Interviewer: The target is a DUF484 family protein from Gammaproteobacteria, possibly a single domain of it: TIRLFPDRWRIGAPSGFTHLALSRPAFEPLRIQRLGHEHHYLGPLNGPELLVVLPEAKAIGSVAMSLMGRDGDLGVMLFTSRDAHHYEQGQGTQLLQEIALMLPELLERWIERV

The starting design is a 76-residue minibinder: SDEVENLALMAFLAVLRRMRDDPRSTVEDFNPETYRRAVEEAMAERGIDDPEVLDRVMEHYPHFRAIIEELARAAQ

Folding the sequences together gives this model.
Amino acid sequence: TIRLFPDRWRIGAPSGFTHLALSRPAFEPLRIQRLGHEHHYLGPLNGPELLVVLPEAKAIGSVAMSLMGRDGDLGVMLFTSRDAHHYEQGQGTQLLQEIALMLPELLERWIERV
Amino acid sequence: SDEVENLALMAFLAVLRRMRDDPRSTVEDFNPETYRRAVEEAMAERGIDDPEVLDRVMEHYPHFRAIIEELARAAQ
């Protein structure tokens, strides 16, 4: 799953892509709590946090949540598992980082940057 | 499970790189055949030849395909 920050992408012009948009003010508490200055969080999210990033998701036990872009300012990429112990702190994040840097380059083909 | 997850991510990254490098590529260039080939290459790089591992990794394909397809359609 991915979410895009609308101050960085020209989403919904005309409107039609709002389901991918993630409000940066709505995300900020989650960013502070789980990420701080890091780009990756592996672990559980609570109910309010899940409603922010995955409002339609069911039975989420753990996530791998990665900021996209070199400065982490383009969006959020999430992988989920029903197993609470599938994603854990301390697991390697090199592959996640490479994907999180690559995916925006490919997306620019289809979605205009601001 | 870490092995399967890592192979799935390695293969996804490999296809993304190929698509980035070829500006003519489309969503259809990310398909079961191209993903499977990337998985086989990742497995070979890691010295893994167990066909059950390949089957387990291929279970990830629909999730990655959905990401690429949804964004390509959304941008149209």

How does it sit?

Designer: The structures and binding effects are all computed, not measured, and may be mistaken. Binder helix 1 lies along the target helix running from L95 to R109, while helix 3 meets the target's F17, F79, L103, L107 and W110. Each design is compared with the best so far, the reference, and every swap is in the binder.

Interviewer: L13 rests against target E98, I99 and M102. Tell me whether L13→M leaves binding better or worse.

Designer: Worse, by prediction. Methionine reaches target L95 and keeps E98 and I99 but leaves M102, while binder E70 picks up target T1. Branched leucine may fit this spot more snugly, and it stays.

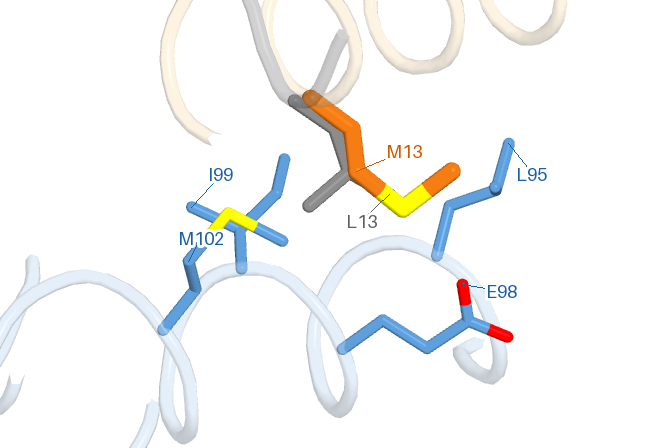
L13→M beside target L95, E98, I99 and M102, with the old side chain gray, the new one orange and target residues blue. The close-ups each come from a single predicted structure, whose polar contacts are dashed; the description keeps to bonds found in a majority of the models.

Interviewer: N6 lies on target L95, and E70 grazes target H19. With N6→M and E70→K, would you call the binder stronger or weaker?

Designer: Much weaker, as modelled. Methionine hardly reaches L95, although lysine hydrogen-bonds to target T1 and meets target L20. The contacts don't explain so large a drop or single out either swap.

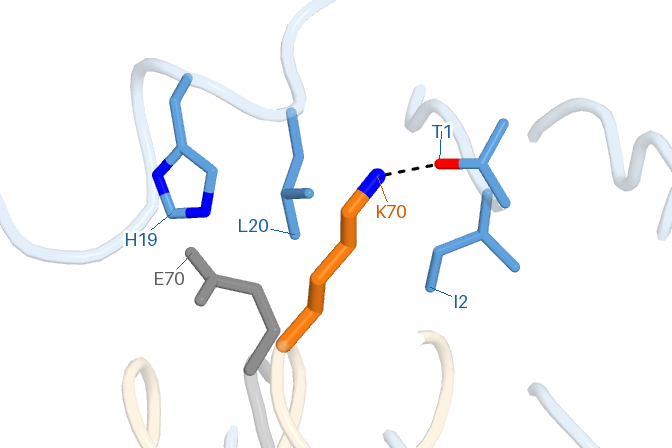
E70→K near target T1, I2, H19 and L20.

Interviewer: A74 touches target F17, and A75 target W110. After A74→Y and A75→D, does the binder attach better?

Designer: No, it is predicted to attach about as before. Both new residues keep the same partners, so this end of helix 3 seems to accept larger side chains without benefiting. The reference stands.

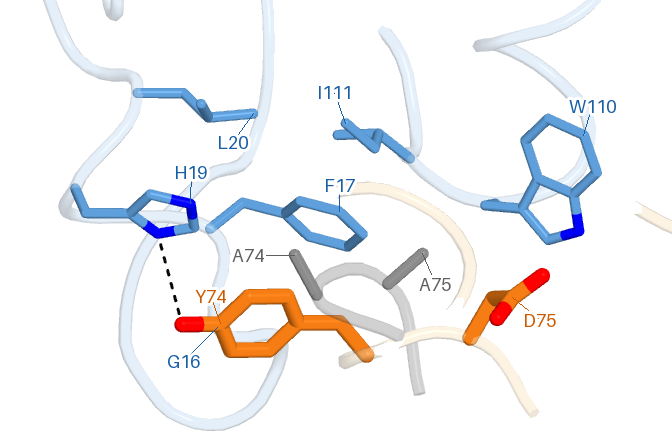
A74→Y and A75→D near target F17, W110 and I111.

Interviewer: N6 contacts target L95, and P23 skims target R109. What do N6→L and P23→E do to binding?

Designer: They weaken predicted binding. Leucine still meets L95, and glutamate forms no salt bridge with R109. Losing proline might loosen the loop, but the contacts show no clear cause.

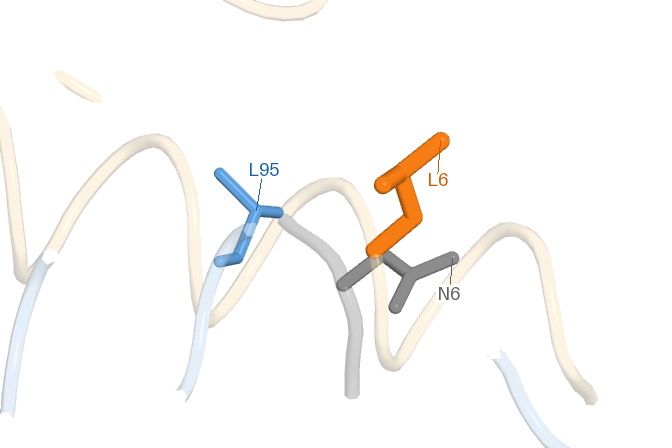
N6→L beside target L95.

Interviewer: L9 nestles among target L95, L96 and I99, while D22 brushes target R109. What do L9→V and D22→S do to the strength of the complex?

Designer: They weaken it greatly in the prediction. S22 gains a backbone hydrogen bond to R109, but valine loses L96. The shorter side chain probably underfills this hydrophobic patch, though the loop swap may also cost something.

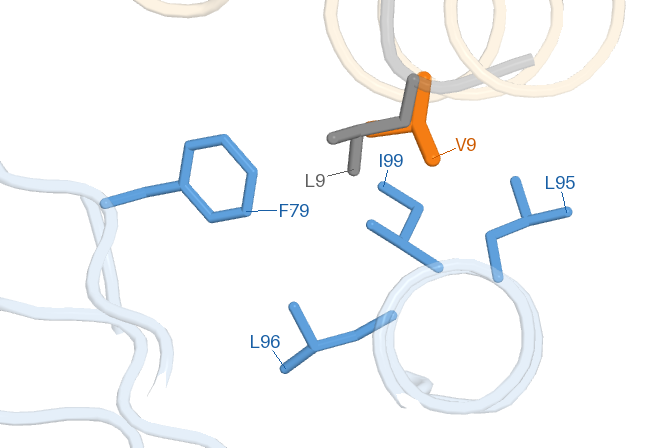
L9→V among target F79, L95, L96 and I99.

Interviewer: L9 has those same partners, and Q76 has no lasting one. Is the design with L9→P and Q76→R a stronger binder?

Designer: No, it is expected to be weaker. Proline keeps only target L95, and R76 finds no stable partner, though binder E70 meets target T1. Proline lacks the backbone hydrogen a helix uses, so it may disturb helix 1 as well as lose packing.

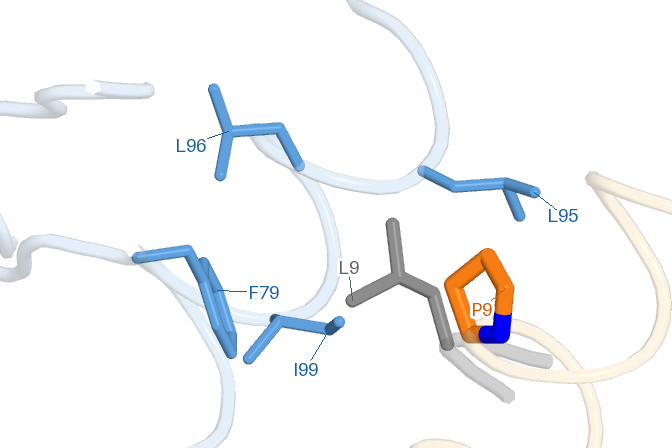
L9→P among target F79, L95, L96 and I99.

Interviewer: R20 leans on target M102 and forms a salt bridge with target E105. F64 sits against target F79. Do R20→S and F64→W leave binding better or worse?

Designer: Far worse, as computed. Serine touches target L106 and makes a backbone hydrogen bond to target R109, and tryptophan stays on F79. But the salt bridge goes, and binder positions 13, 16, 17 and 20 all lose M102. Helix 1 may have shifted, through either swap.

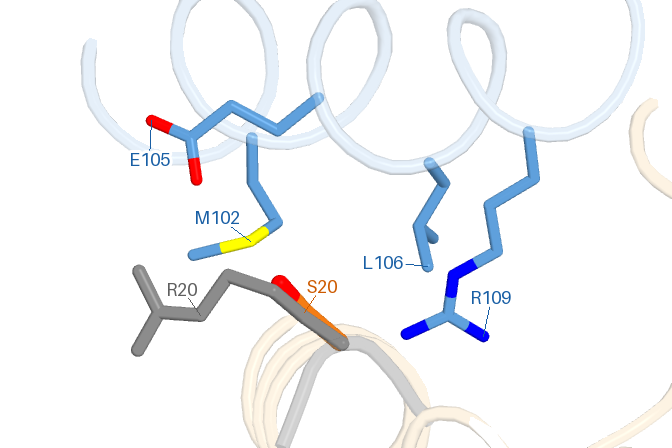
R20→S near target M102, E105, L106 and R109.

Interviewer: E70 only just reaches target H19, and R73 holds nothing consistently. Would E70→Q with R73→E make a stronger or weaker binder?

Designer: Stronger, by prediction, and this becomes the reference. Q70 settles against target T1, I2 and L20 and hydrogen-bonds to the I2 backbone, while E73 hydrogen-bonds to target H19. A neutral amide can donate hydrogen bonds and is easier to bury than a carboxylate, which may help, though the gain belongs to the pair.

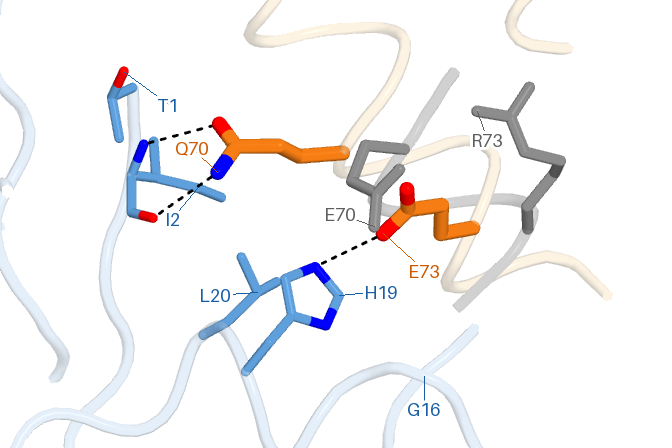
E70→Q and R73→E near target T1, I2, H19 and L20.

Interviewer: R17 and R20 form salt bridges with target E98 and E105 respectively, and both touch target M102. After R17→L and R20→P, does the binder attach better?

Designer: No, it is predicted to attach far less well. No reliable placement emerges, so I can't describe new contacts. Removing both positive charges while putting proline into a helix is a plausible cause.

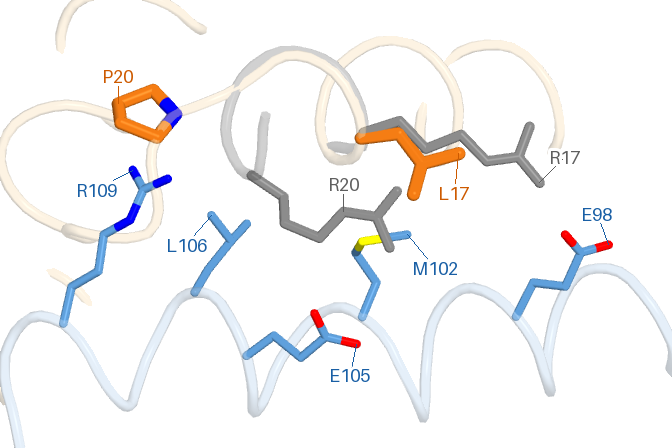
R17→L and R20→P, laid onto the earlier design's pose, near target E98, M102, E105 and R109.

Interviewer: L16 lies against target M102, L103 and L106, and E73 bonds to target H19. What do L16→Y and E73→W do to binding?

Designer: They sharply weaken modelled binding, and the binder's position is too uncertain to read contacts. Tyrosine may be too bulky and polar for leucine's hydrophobic seat, but tryptophan could contribute too.

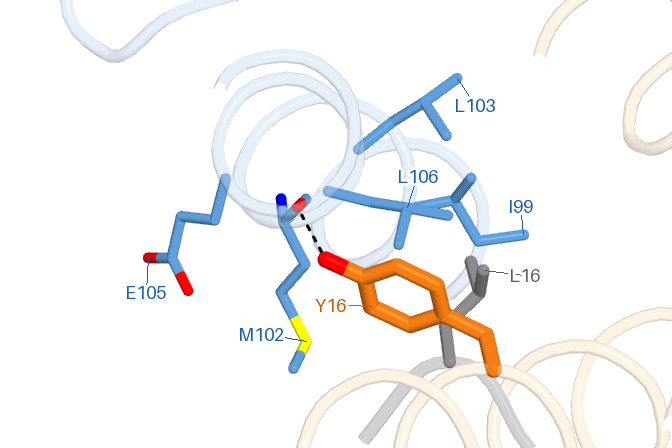
L16→Y near target I99, M102, L103 and L106.

Interviewer: H63 has no settled contact with the target. What does H63→E do to the strength of the complex?

Designer: It strengthens it in the prediction. Glutamate lies against target F79 and hydrogen-bonds to the backbone of target T80, probably fastening helix 3 to that strand. A carboxylate is a good partner for an exposed backbone NH. E63 joins Q70 and E73 in the reference.

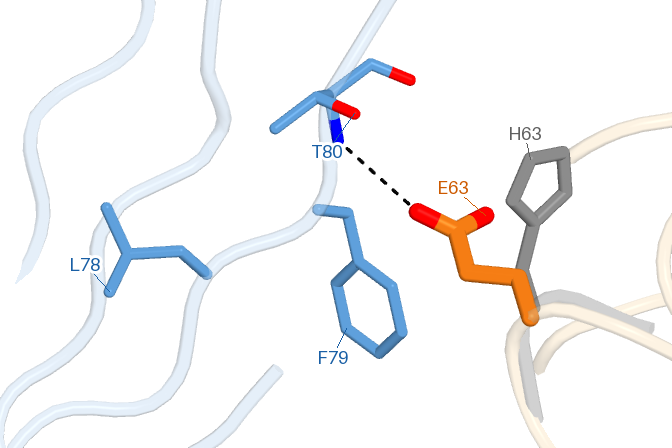
H63→E beside target L78, F79 and T80.

Interviewer: D21 makes only glancing contact with target R109. Is the D21→E design a stronger binder?

Designer: No, it is expected to bind about as well. The longer acid still hardly reaches R109, which may be why it matters little. Binder L71 gains target L106 while binder V27 loses target W110. D21 stays.

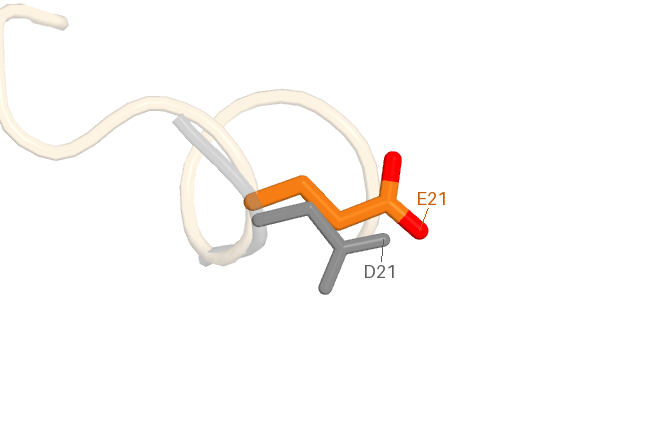
D21→E, with no target residue close enough to draw.

Interviewer: L16 contacts target M102, L103 and L106, and L71 contacts target I2, L107 and W110. Tell me whether L16→M with L71→Y leaves binding better or worse.

Designer: Far worse, as modelled. Both keep their partners, with methionine adding target I99 and tyrosine target I111. However, binder I67 loses target T1, and Q70 loses packing with both T1 and I2. The larger ring may push helix 3 off that strand, although methionine's share is unknown.

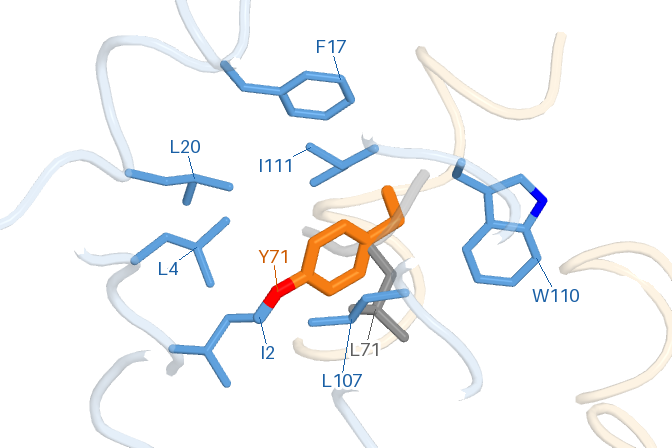
L71→Y among target I2, L107, W110 and I111.

Interviewer: M10 rests on target L95, and V27 on target W110. With M10→Q and V27→P, would you call the result stronger or weaker?

Designer: Stronger, by prediction, so both enter the reference. Glutamine largely leaves L95, while proline keeps W110. Binder P23 and S25 gain backbone hydrogen bonds to target R113, and L71 gains target L103, though L16 loses target L106. Proline may steady the loop in a useful shape, but neither swap is tested alone.

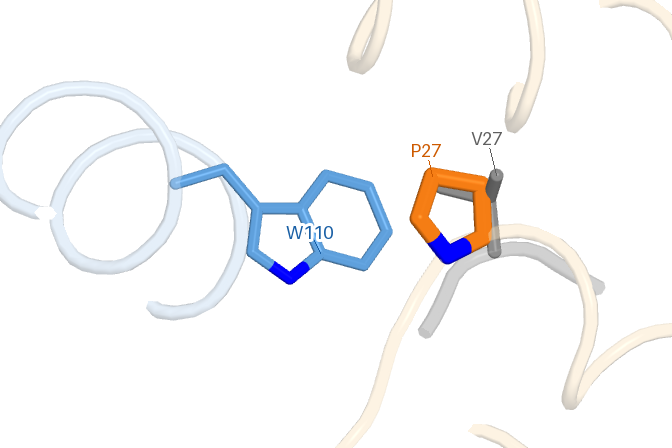
V27→P beside target W110.

Interviewer: L9 now touches target F79, L95, L96 and I99. After L9→V alone, does the binder attach better?

Designer: No, it is predicted to attach less well. Valine keeps only L95. Binder L13 and R17 gain target M102, but R20 loses its salt bridge to target E105. With the swap isolated, leucine's extra reach looks important.

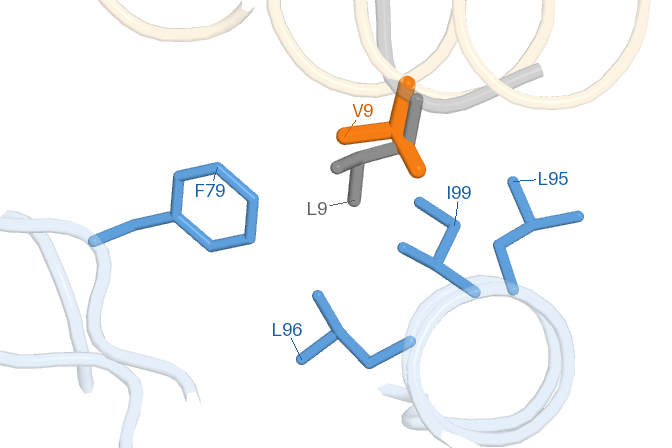
L9→V near target F79, L95, L96 and I99.

Interviewer: L13 meets target E98 and I99, and A74 meets target F17. What do L13→A and A74→S do to binding?

Designer: They weaken computed binding. Alanine keeps only I99, while serine keeps F17 and adds target I111. Among other shifts, binder R20 loses its salt bridge and P23 its bond to target R113. Shrinking position 13 may let helix 1 resettle, though serine could share the blame.

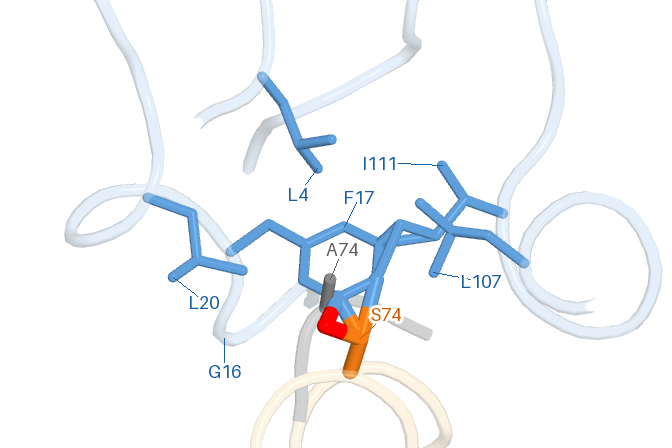
A74→S near target F17, L20, L107 and I111.

Interviewer: R17 forms a salt bridge with target E98. What does R17→H do to the strength of the complex?

Designer: Nothing notable in the prediction. Histidine gives up the bridge and lies against target M102, which may compensate. The reference keeps arginine.

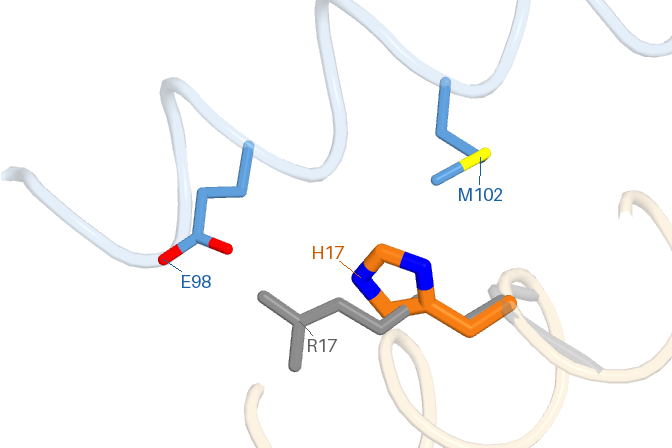
R17→H beside target E98 and M102.

Interviewer: R20 touches target M102, pairs with target E105 and has a backbone hydrogen bond to target R109. Is the R20→Q design a stronger binder?

Designer: No, it is expected to bind about as well. Glutamine keeps M102 and the backbone bond, and hydrogen-bonds to E105 and R109. A long polar side chain apparently can stand in for the charge. The reference is unchanged.

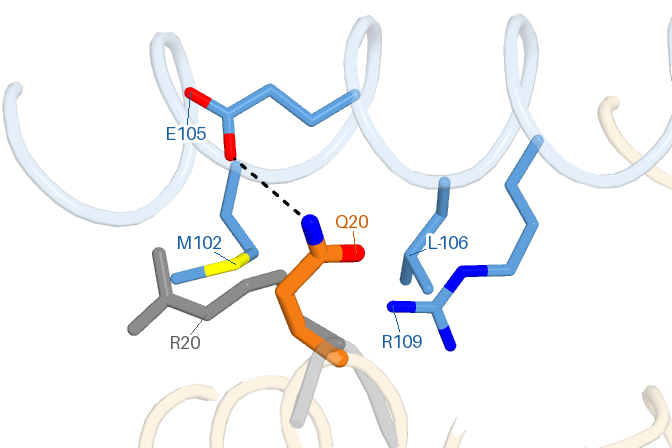
R20→Q near target M102, E105, L106 and R109.

Interviewer: Which design comes out best overall?

Designer: The one carrying M10→Q, V27→P, H63→E, E70→Q and R73→E. It is predicted to bind far better than the start, with a confidently modelled interface. Its sequence is: SDEVENLALQAFLAVLRRMRDDPRSTPEDFNPETYRRAVEEAMAERGIDDPEVLDRVMEHYPEFRAIIEQLAEAAQ

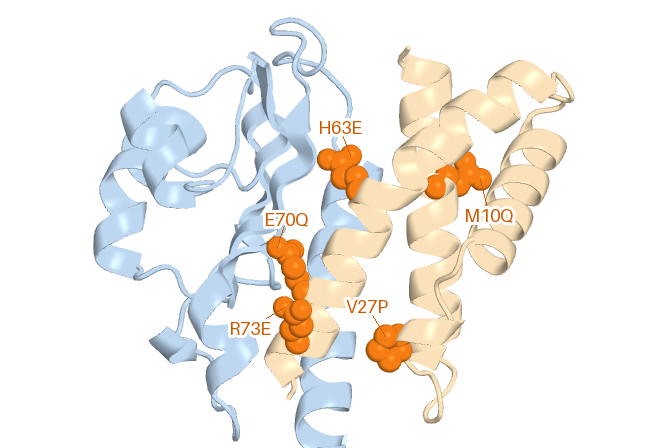
The whole final complex, with the target pale blue, the binder pale orange and side chains that differ from the start as orange spheres.

Interviewer: What does this target want from a binder?

Designer: On helix 1, the predictions favor leucines at 9, 13 and 16, covering the target's hydrophobic stretch from L95 to L103. Position 9 has the clearest evidence, while 16 only changes in paired swaps. Polar residues flank them: binder E5 bonds to target H86 and Y87, and R17 and R20 pair with target E98 and E105. Either salt bridge seems replaceable on its own, by histidine at 17 or glutamine at 20.

In the loop, they favor P27 against target W110, seen together with Q10 on helix 1, and a backbone placed to bond with target R109 and R113. On helix 3, they favor E63 and Q70, polar side chains that reach the backbone of the target's strands. E73 arrives with Q70, but its bond to target H19 is not evident in the final interface. Binder F64, I67 and L71 supply hydrophobic packing, and alanine suffices at 74 and 75.

The predictions argue against shortening the helix 1 leucines, methionine at 13 and proline within that helix. Less certainly, because the swaps come paired, they disfavor tyrosine at 16 or 71 and hydrophobic replacements for N6. An added contact seems worth little when neighboring residues lose their hold.